The target is the DUF1934 domain-containing protein from Catonella, possibly a single domain of it.

Target sequence: MNKNVKVSLSSYQKTDSGAEEIKVSAPGTYSLINGRHFVKYNEKTDDGKENKVLLKFEEKLLEMTKSGEAASTLVFEEGIKTEGSYRTPFGAFIITTDTKKLDVKIGKKNIFINLEYKLAIDGEFVADCKIYIELMF

Starting minibinder sequence: MSEIERRIERLRREADPEDAEYALEELRDSLKYPPHPNSIRYYILRYRIKEALREVRARRRRR

Co-folded model of the target and the binder:
């Protein structure tokens, strides 16, 4: 059921302070269950730790869950603003993702995901984000 | 709880708003880029620094 996959992710974030691009390349596992795609991989962070990432997606819906130091779940559905909360010892924050584009292309040996969204915290815009993911089997 | 989050809270309470503003600006600048894609913690930290700066700058303008 599970298959090995190579995850290549390019992430571009633009804020009022400038723009940054982050690239991740990692091995992972892939499964397809009842029309939903599941990808698990680990990503390294600047502080030498790792986040465990779970991608759940279908043609028009993507959910990215990260566990580790700052656990979070973000949900993306094209043309939809989604809200979640992010709790810290200092309080809870409402995170809004305003998904502008979600394009999932499934090929024989690749899956391509093109995601564009706006991120807001407690109603204040903080970033324009673009993410391109290639899954290679 | 991270040391960065504790430092933001201490600086919000700093009696000298000029010192607080300087230290908050240095802290903001030390967070140049997110440590990984979709780092919600990074964006929250920058948001909290911006919030603290607004508060401290308002204190500087009041007499």
């Amino acid at each position: 059921m599970n298959k090995n996959v190579k995850v290549s992710l390019s992430s571009y974030q633009k804020t009022d302070s400038g723009a940054e691009e982050i690239k991740v390349s990692a091995p992972g596992t892939y499964s397809l269950i009842n029309g939903r795609h599941f990808v698990k991989y680990n990503e390294k962070t600047d502080d030498g730790k790792e986040n465990k990432v779970l991608l759940k997606f279908e043609e028009k819906l993507l959910e990215m869950t990260k566990s580790g130091e700052a656990a979070s779940t973000l949900v993306f559905e094209e043309g939809i603003k989604t809200e979640g909360s992010y709790r810290t010892p200092f309080g809870a924050f409402i995170i809004t993702t305003d998904t502008k584009k979600l394009d999932v292309k499934i090929g024989k040996k690749n899956i391509f995901i093109n995601l564009e969204y706006k991120l807001a915290i407690d109603g204040e815009f903080v970033a324009d984000c673009k993410i391109y993911i290639e899954l290679m089997f | 709880m991270s040391e960065i989050e504790r430092r933001i809270e201490r600086l919000r309470r700093e009696a000298d708003p000029e010192d607080a503003e300087y230290a908050l600006e240095e802290l903001r600048d030390s967070l140049k880029y997110p440590p990984h894609p979709n780092s919600i913690r990074y964006y929250i930290l920058r948001y909290r620094i911006k919030e603290a700066l607004r508060e401290v700058r308002a204190r500087r303008r009041r007499r």

All structures here are modeled, so every effect on binding is a prediction rather than a measurement.

## Variant 1: positions 5, 33 and 48

Replacing the binder's Glu5 with Met, Tyr33 with Leu and Arg48 with Met is predicted to be helpful relative to the starting design, our initial baseline. In helix 1, Met5 keeps the old contact with the target's Phe90 and adds Thr88. In helix 3, Met48 stays against target Phe93 but leaves Phe90, while Leu33, in the preceding loop, still meets target Glu20. Uncharged side chains plausibly suit the two phenylalanines, though no single replacement can be credited. This variant becomes the baseline.

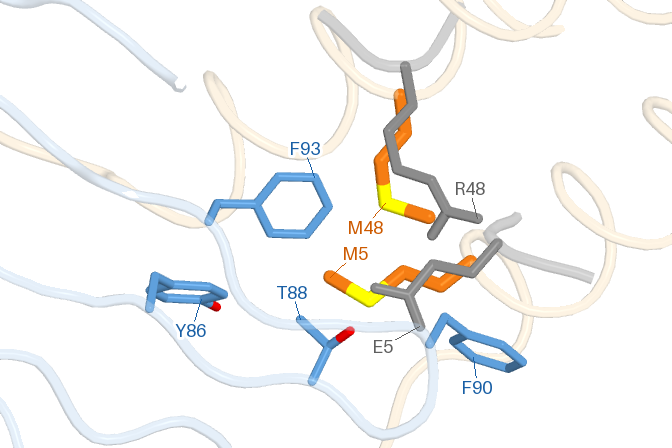
Glu5 to Met and Arg48 to Met near Thr88, Phe90 and Phe93, with old side chains gray, new ones orange and target residues blue. Dashes in these pictures mark polar contacts in a single prediction; some don't hold up in repeat predictions, and the text doesn't count them.

## Variant 2: positions 32, 40 and 41

Binder replacements Lys32 to Arg, Ile40 to Thr and Arg41 to His are together predicted to be harmful. Thr40 keeps the target's Tyr86 and reaches Ile95 but loses Leu74 and Leu119. His41 hydrogen-bonds to that same tyrosine, giving up a salt bridge to target Asp46, and Arg32 makes no lasting contact. Either the more polar residue in a greasy patch or the lost charge pair could be responsible. The baseline stays.

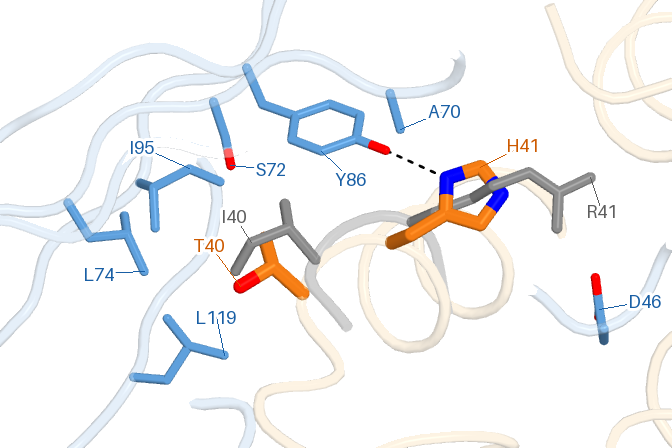
Ile40 to Thr and Arg41 to His, with target Asp46, Leu74, Tyr86 and Leu119.

## Variant 3: positions 37, 38 and 43

The binder next takes Pro37 to Gly, Asn38 to Asp and Tyr43 to Leu, a set predicted to be helpful. In the loop, Gly37 gives up proline's packing on the target's Leu9, Ser11 and Val24. Asp38 leaves target Met64 and Tyr117, forming a salt bridge with Lys66 and a hydrogen bond with Asn51, despite the like charge of nearby Glu43. Leu43 retains packing on target Gln13, Leu119 and Ala127 without tyrosine's hydrogen bond. The new polar pairing may outweigh these losses. All three replacements enter the baseline.

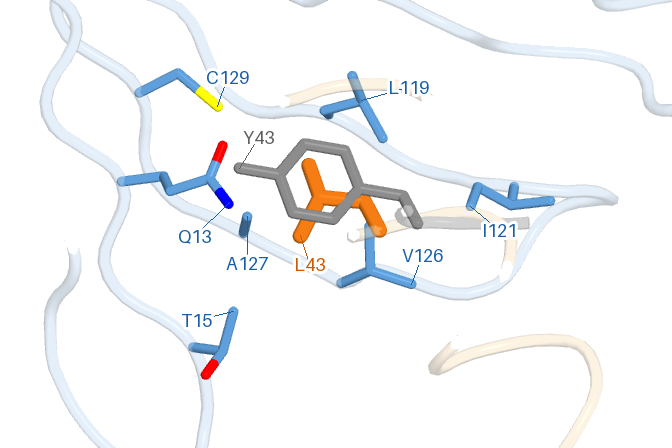
Tyr43 to Leu among target Gln13, Leu119, Val126 and Ala127.

## Variant 4: positions 5, 33 and 41

Met5 to Glu, Leu33 to Tyr and Arg41 to Phe make a binder variant whose predicted effect is harmful. Glu5 only grazes the target's Thr88 and Phe90, and Tyr33 keeps Glu20 but loses Ile22. Phe41 rests on target Tyr86 and cannot pair with Asp46 as arginine does. Each replacement sacrifices something, so the cause is unresolved. The baseline is kept.

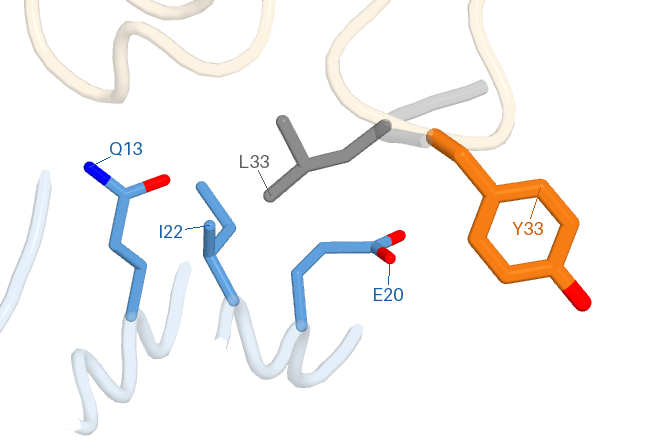
Leu33 to Tyr beside target Gln13, Glu20 and Ile22.

## Variant 5: positions 5, 43 and 47

Combining Met5 to Glu, Leu43 to Thr and Tyr47 to His in the binder is predicted to be very harmful. Glu5 loses the target's Thr88. Thr43 hydrogen-bonds to target Gln13 and trades Ala127 for Val126, while His47 keeps Phe93 and Ile121 but no longer reaches Glu124. Smaller, more polar residues on helix 3 probably cover this largely nonpolar surface less well. Nothing is carried forward.

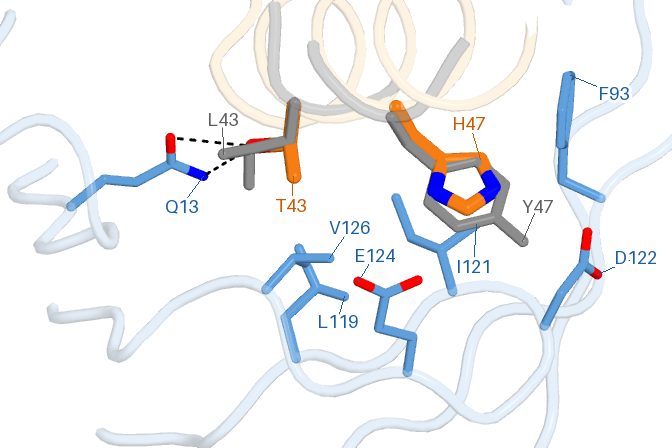
Leu43 to Thr and Tyr47 to His, with target Gln13, Phe93, Leu119, Ile121 and Glu124.

## Variant 6: positions 5, 38 and 54

With Met5 to Asn, Asp38 to Asn and Arg54 to Lys in the binder, the prediction is a strongly harmful change. Asn5 touches the target's Phe90 but not Thr88. Neutral Asn38 reduces the salt bridge with target Lys66 to a hydrogen bond and loses Asn51. Lys54 preserves the salt bridge to target Glu124, which points suspicion toward the other two replacements. The baseline stands.

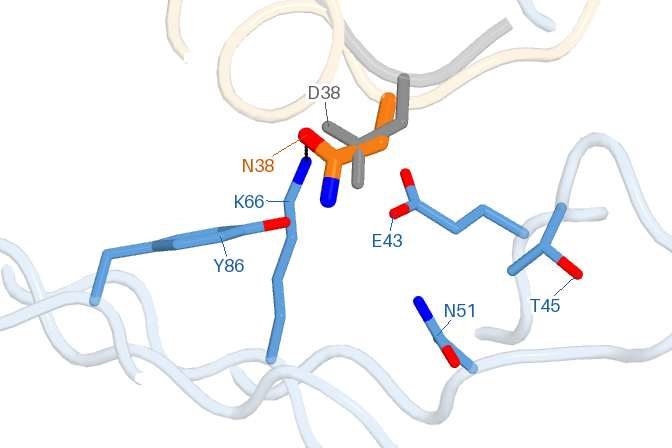
Asp38 to Asn near target Glu43, Asn51 and Lys66.

## Variant 7: positions 41, 43 and 54

Arg41 to Tyr, Leu43 to Ile and Arg54 to Glu, all on the binder's helix 3, are predicted to be harmful. Tyr41 hydrogen-bonds to the target's Asp46 in place of the salt bridge, Ile43 swaps Ala127 for Val126, and Glu54 loses Glu124. The binder's Arg46 and Lys50 also lose their salt bridges to target Asp16. Removing positive charge opposite an acidic surface is a likely cost, and the variant is dropped.

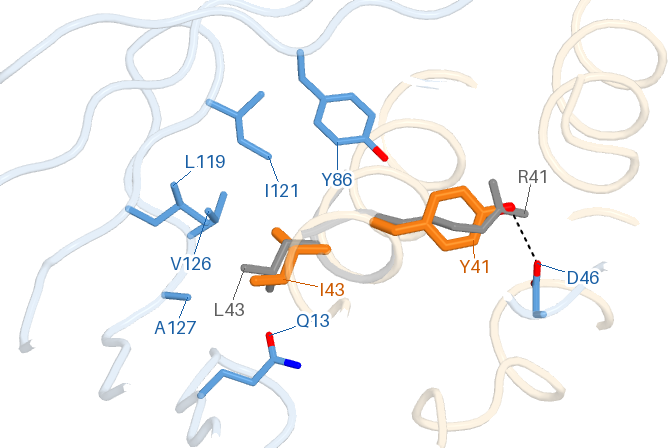
Leu43 to Ile and Arg41 to Tyr, with target Gln13, Asp46, Leu119 and Val126.

## Variant 8: positions 32, 39 and 40

Changing the binder's Lys32 to Arg, Ser39 to Gly and Ile40 to Leu is predicted to be helpful. Ser39 only brushes the target, whereas Gly39 makes a backbone hydrogen bond to its Gln13, perhaps because having no side chain allows a closer approach. Leu40 keeps target Tyr86 but loses Leu74, and neither residue at position 32 holds a contact. The contacts explain the gain only in part. This is the new baseline.

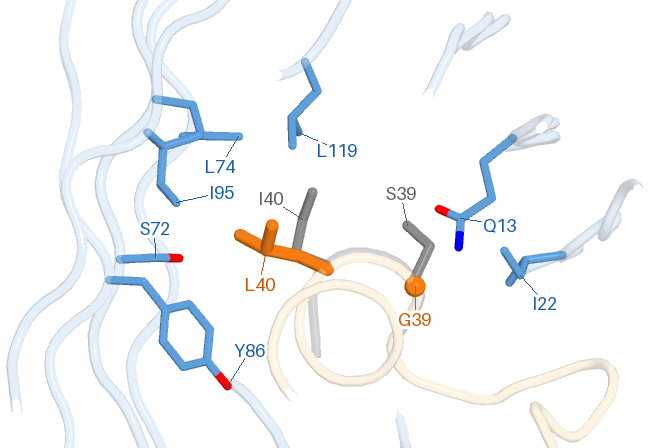
Ile40 to Leu and Ser39 to Gly near target Gln13, Leu74 and Tyr86.

## Variant 9: positions 35, 41 and 47

For Pro35 to Phe, Arg41 to Met and Tyr47 to Ile in the binder, the predicted effect is very harmful. Phe35 loses the loop's backbone hydrogen bond with the target's Lys23, and Met41 exchanges the Asp46 salt bridge for packing on Tyr86. Ile47 loses target Phe93 and Glu124 and scarcely reaches Ile121. Alongside variant 5, this suggests that position 47 benefits from tyrosine's long, flat side chain, and that being nonpolar is not enough. The baseline remains.

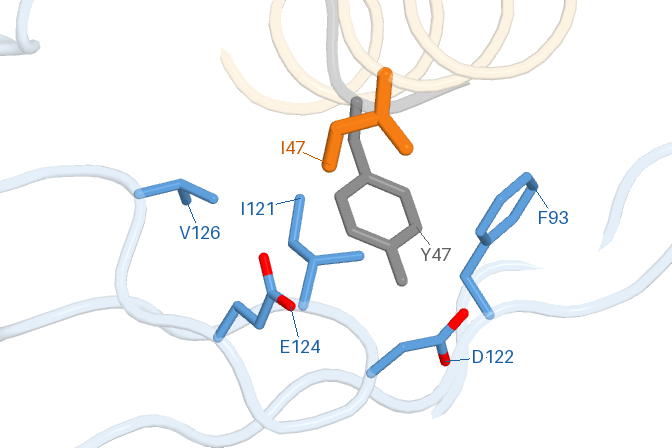
Tyr47 to Ile, with target Phe93, Ile121 and Glu124.

## Variant 10: positions 5, 33 and 48

Returning the binder's Met5 to Glu, Leu33 to Tyr and Met48 to Arg is predicted to be harmful. Glu5 again loses the target's Thr88, although Tyr33 adds Gln13 to its contacts and Arg48 still lies on Phe93. This reversal supports variant 1 in a new background, and suggests that the chemistry of a contact matters as well as its presence. The baseline is unchanged.

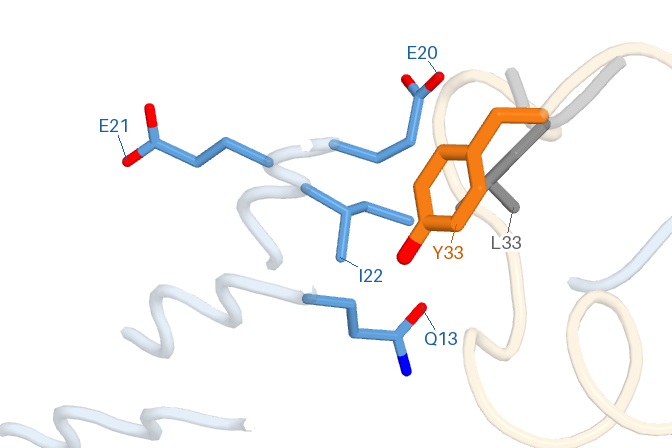
Leu33 to Tyr alongside target Gln13, Glu20 and Ile22.

## Variant 11: positions 9 and 17

The binder pair Glu9 to Val and Pro17 to Leu is predicted to be helpful. In helix 1, Val9 packs against the target's Phe90 as glutamate does, but offers the ring a nonpolar partner. Position 17, in helix 2, has no stable target contact either way, so any contribution probably comes through the binder's own fold. Both replacements join the baseline, although the salt bridge from binder Lys50 to target Glu124 disappears.

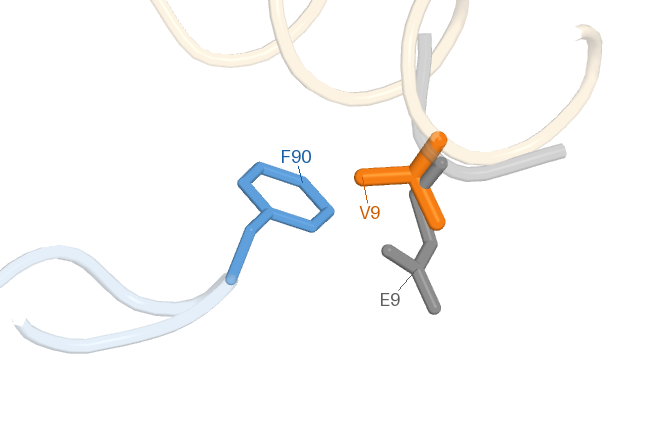
Glu9 to Val next to target Phe90.

## Variant 12: positions 34 and 44

Trimming the binder's Pro34 to Ala and Ile44 to Val is predicted to be harmless, with no clear gain. Ala34 loses the target's Asp46, while Val44 keeps Tyr86 and Phe93 but falls short of Ile121. New contacts elsewhere, such as binder Leu40 against target Leu74, may compensate. The baseline keeps proline and isoleucine.

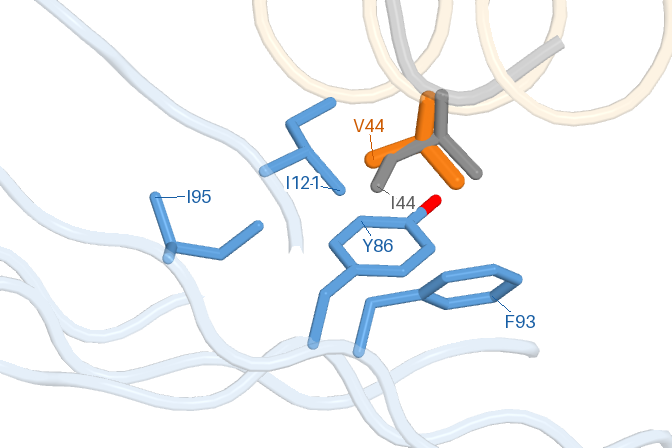
Ile44 to Val among target Tyr86, Phe93 and Ile121.

## Variant 13: positions 2, 5 and 35

Together, the binder's Ser2 to Val, Met5 to Tyr and Pro35 to Tyr are predicted to be harmful. Val2 loses serine's faint contacts. Tyr5 keeps the target's Thr88 and Phe90, adds Glu69 and hydrogen-bonds to Tyr86. Tyr35, however, packs on target Asp46 and forfeits the backbone bond with Lys23. A disturbed loop may cancel any benefit at position 5. None of the three is kept.

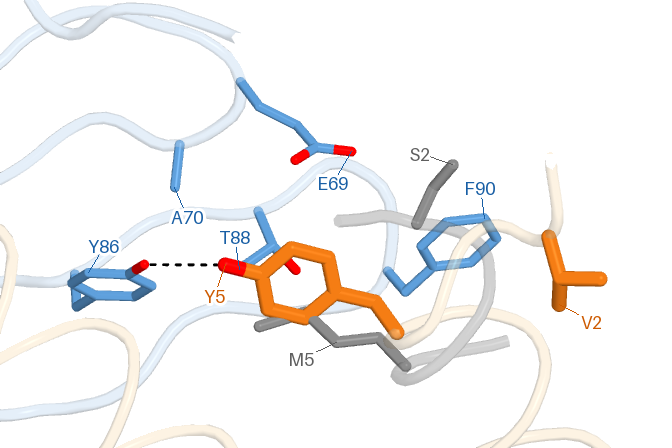
Met5 to Tyr and Ser2 to Val, with target Glu69, Tyr86, Thr88 and Phe90.

## Variant 14: positions 35, 37 and 39

Pro35 to Phe, Gly37 to Leu and Gly39 to Phe enlarge three binder residues, and the result is predicted to be harmful. Leu37 gains packing on the target's Val24 and Glu43, and Phe39 on Gln13, Met64 and Ile131. Yet the binder's backbone hydrogen bonds to target Lys23, Gln13 and Asp46 all vanish. Bulk seems to displace a backbone that otherwise fits closely. The baseline holds.

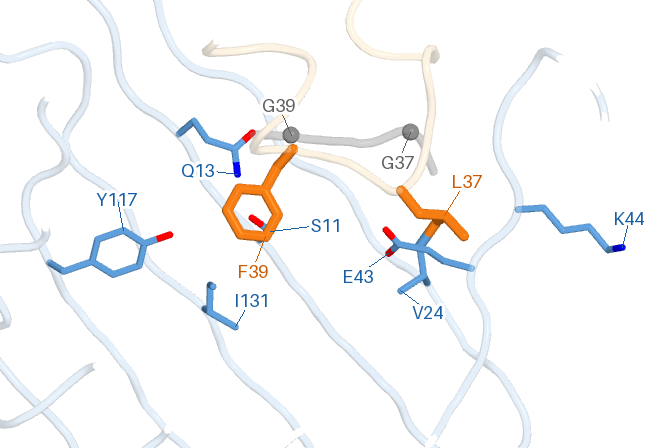
Gly39 to Phe and Gly37 to Leu near target Gln13, Val24, Glu43 and Ile131.

## Variant 15: positions 38 and 46

A binder with Asp38 to Glu and Arg46 to Val carries a change predicted to be harmful. In this baseline, Asp38 bonds to the target's Asn51 and, through a backbone hydrogen bond, Asp46, but no longer pairs with Lys66. Glu38 regains Lys66 and loses Asp46. Val46 abandons all of arginine's contacts with target Thr15, Asp16 and Ser17, which seems the likelier cost. Neither replacement is adopted.

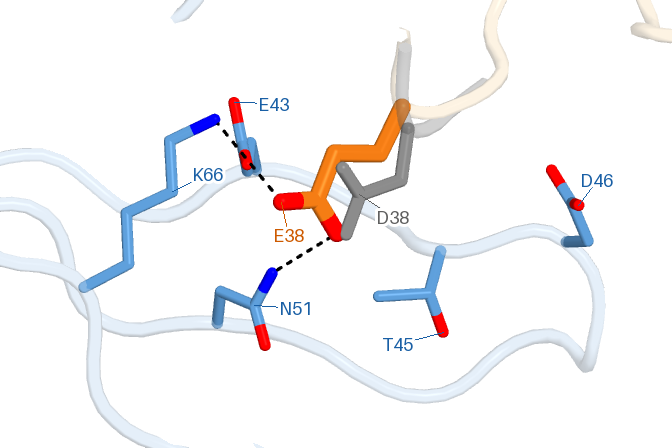
Asp38 to Glu, with target Glu43, Asp46, Asn51 and Lys66.

## Variant 16: positions 44 and 54

Exchanging the binder's Ile44 for Leu and Arg54 for Tyr is predicted to be harmful. Leu44 touches the same target residues as isoleucine: Tyr86, Phe93 and Ile121. Tyr54 loses the salt bridge to target Glu124, although binder Lys50 picks one up. As in variant 7, a positive charge at position 54 appears useful, but a subtler misfit of leucine cannot be excluded. The baseline stays.

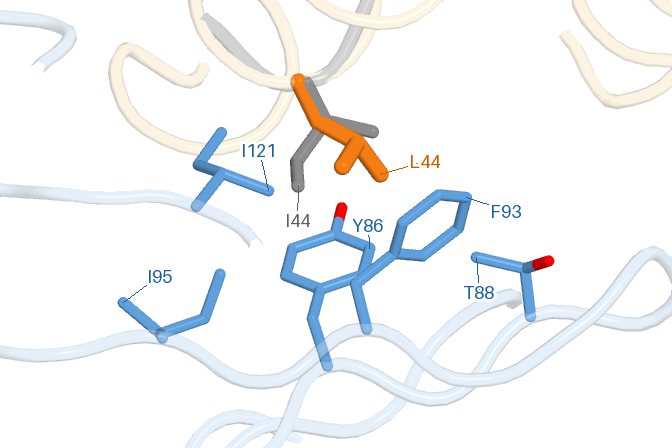
Ile44 to Leu against target Tyr86, Phe93 and Ile121.

## Variant 17: positions 33, 34 and 38

In the binder's loop, Leu33 to Tyr, Pro34 to Asn and Asp38 to Ser are predicted to be harmful. Tyr33 leaves the target's Glu20 and Ile22, Asn34 hardly reaches Asp46, and Ser38 loses the hydrogen bonds to Asp46 and Asn51. The backbone bond from binder Pro35 to target Lys23 also goes, suggesting that the loop loosens as a unit. The baseline is retained.

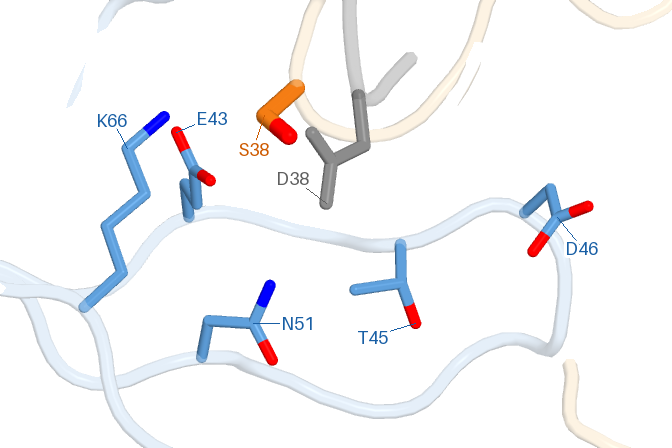
Asp38 to Ser near target Glu43, Asp46, Asn51 and Lys66.

## What the target wants

The best design is variant 11, which carries forward the replacements of variants 1, 3 and 8. It is predicted to be far better than the start, and its interface is modeled with confidence.

Final sequence: MSEIMRRIVRLRREADLEDAEYALEELRDSLRLPPHGDGLRYLILRYMIKEALREVRARRRRR

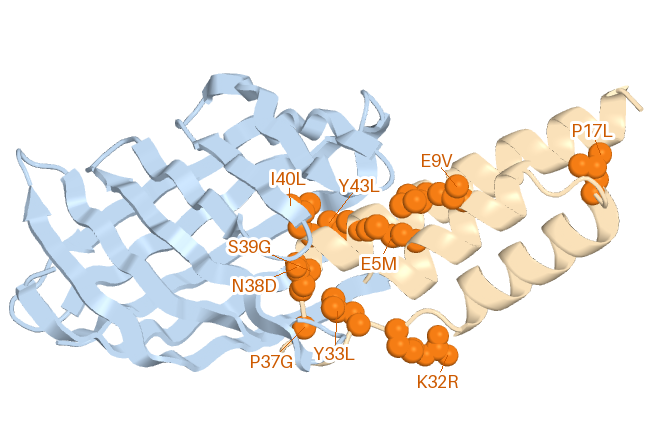
The final complex, with the target pale blue, the binder pale orange and side chains that differ from the start as orange spheres.

Because replacements always come in groups, preferences at individual positions are inferences. The predictions favor a largely nonpolar face on the binder's helix 3, with Leu40, Leu43, Ile44, Tyr47 and Met48 covering the target's Tyr86, Phe93, Leu119 and Ile121. Valine appears tolerable at position 44. On helix 1, they favor nonpolar Met5 and Val9 against target Phe90.

Around this core, the predictions favor positive binder residues facing target acids: Arg41 at Asp46, Arg46 and Lys50 at Asp16, and Arg54 at Glu124. In the binder's loop and the start of helix 3, they favor Leu33 against target Ile22, Asp38 bonding to target Asn51, and compact Pro35, Gly37 and Gly39, which seem to permit close backbone hydrogen bonding.

They disfavor small polar or acidic residues on the binder's nonpolar faces, smaller substitutes for Tyr47, loss of the positive charges, and bulky side chains at positions 35, 37 and 39, even when these add contacts.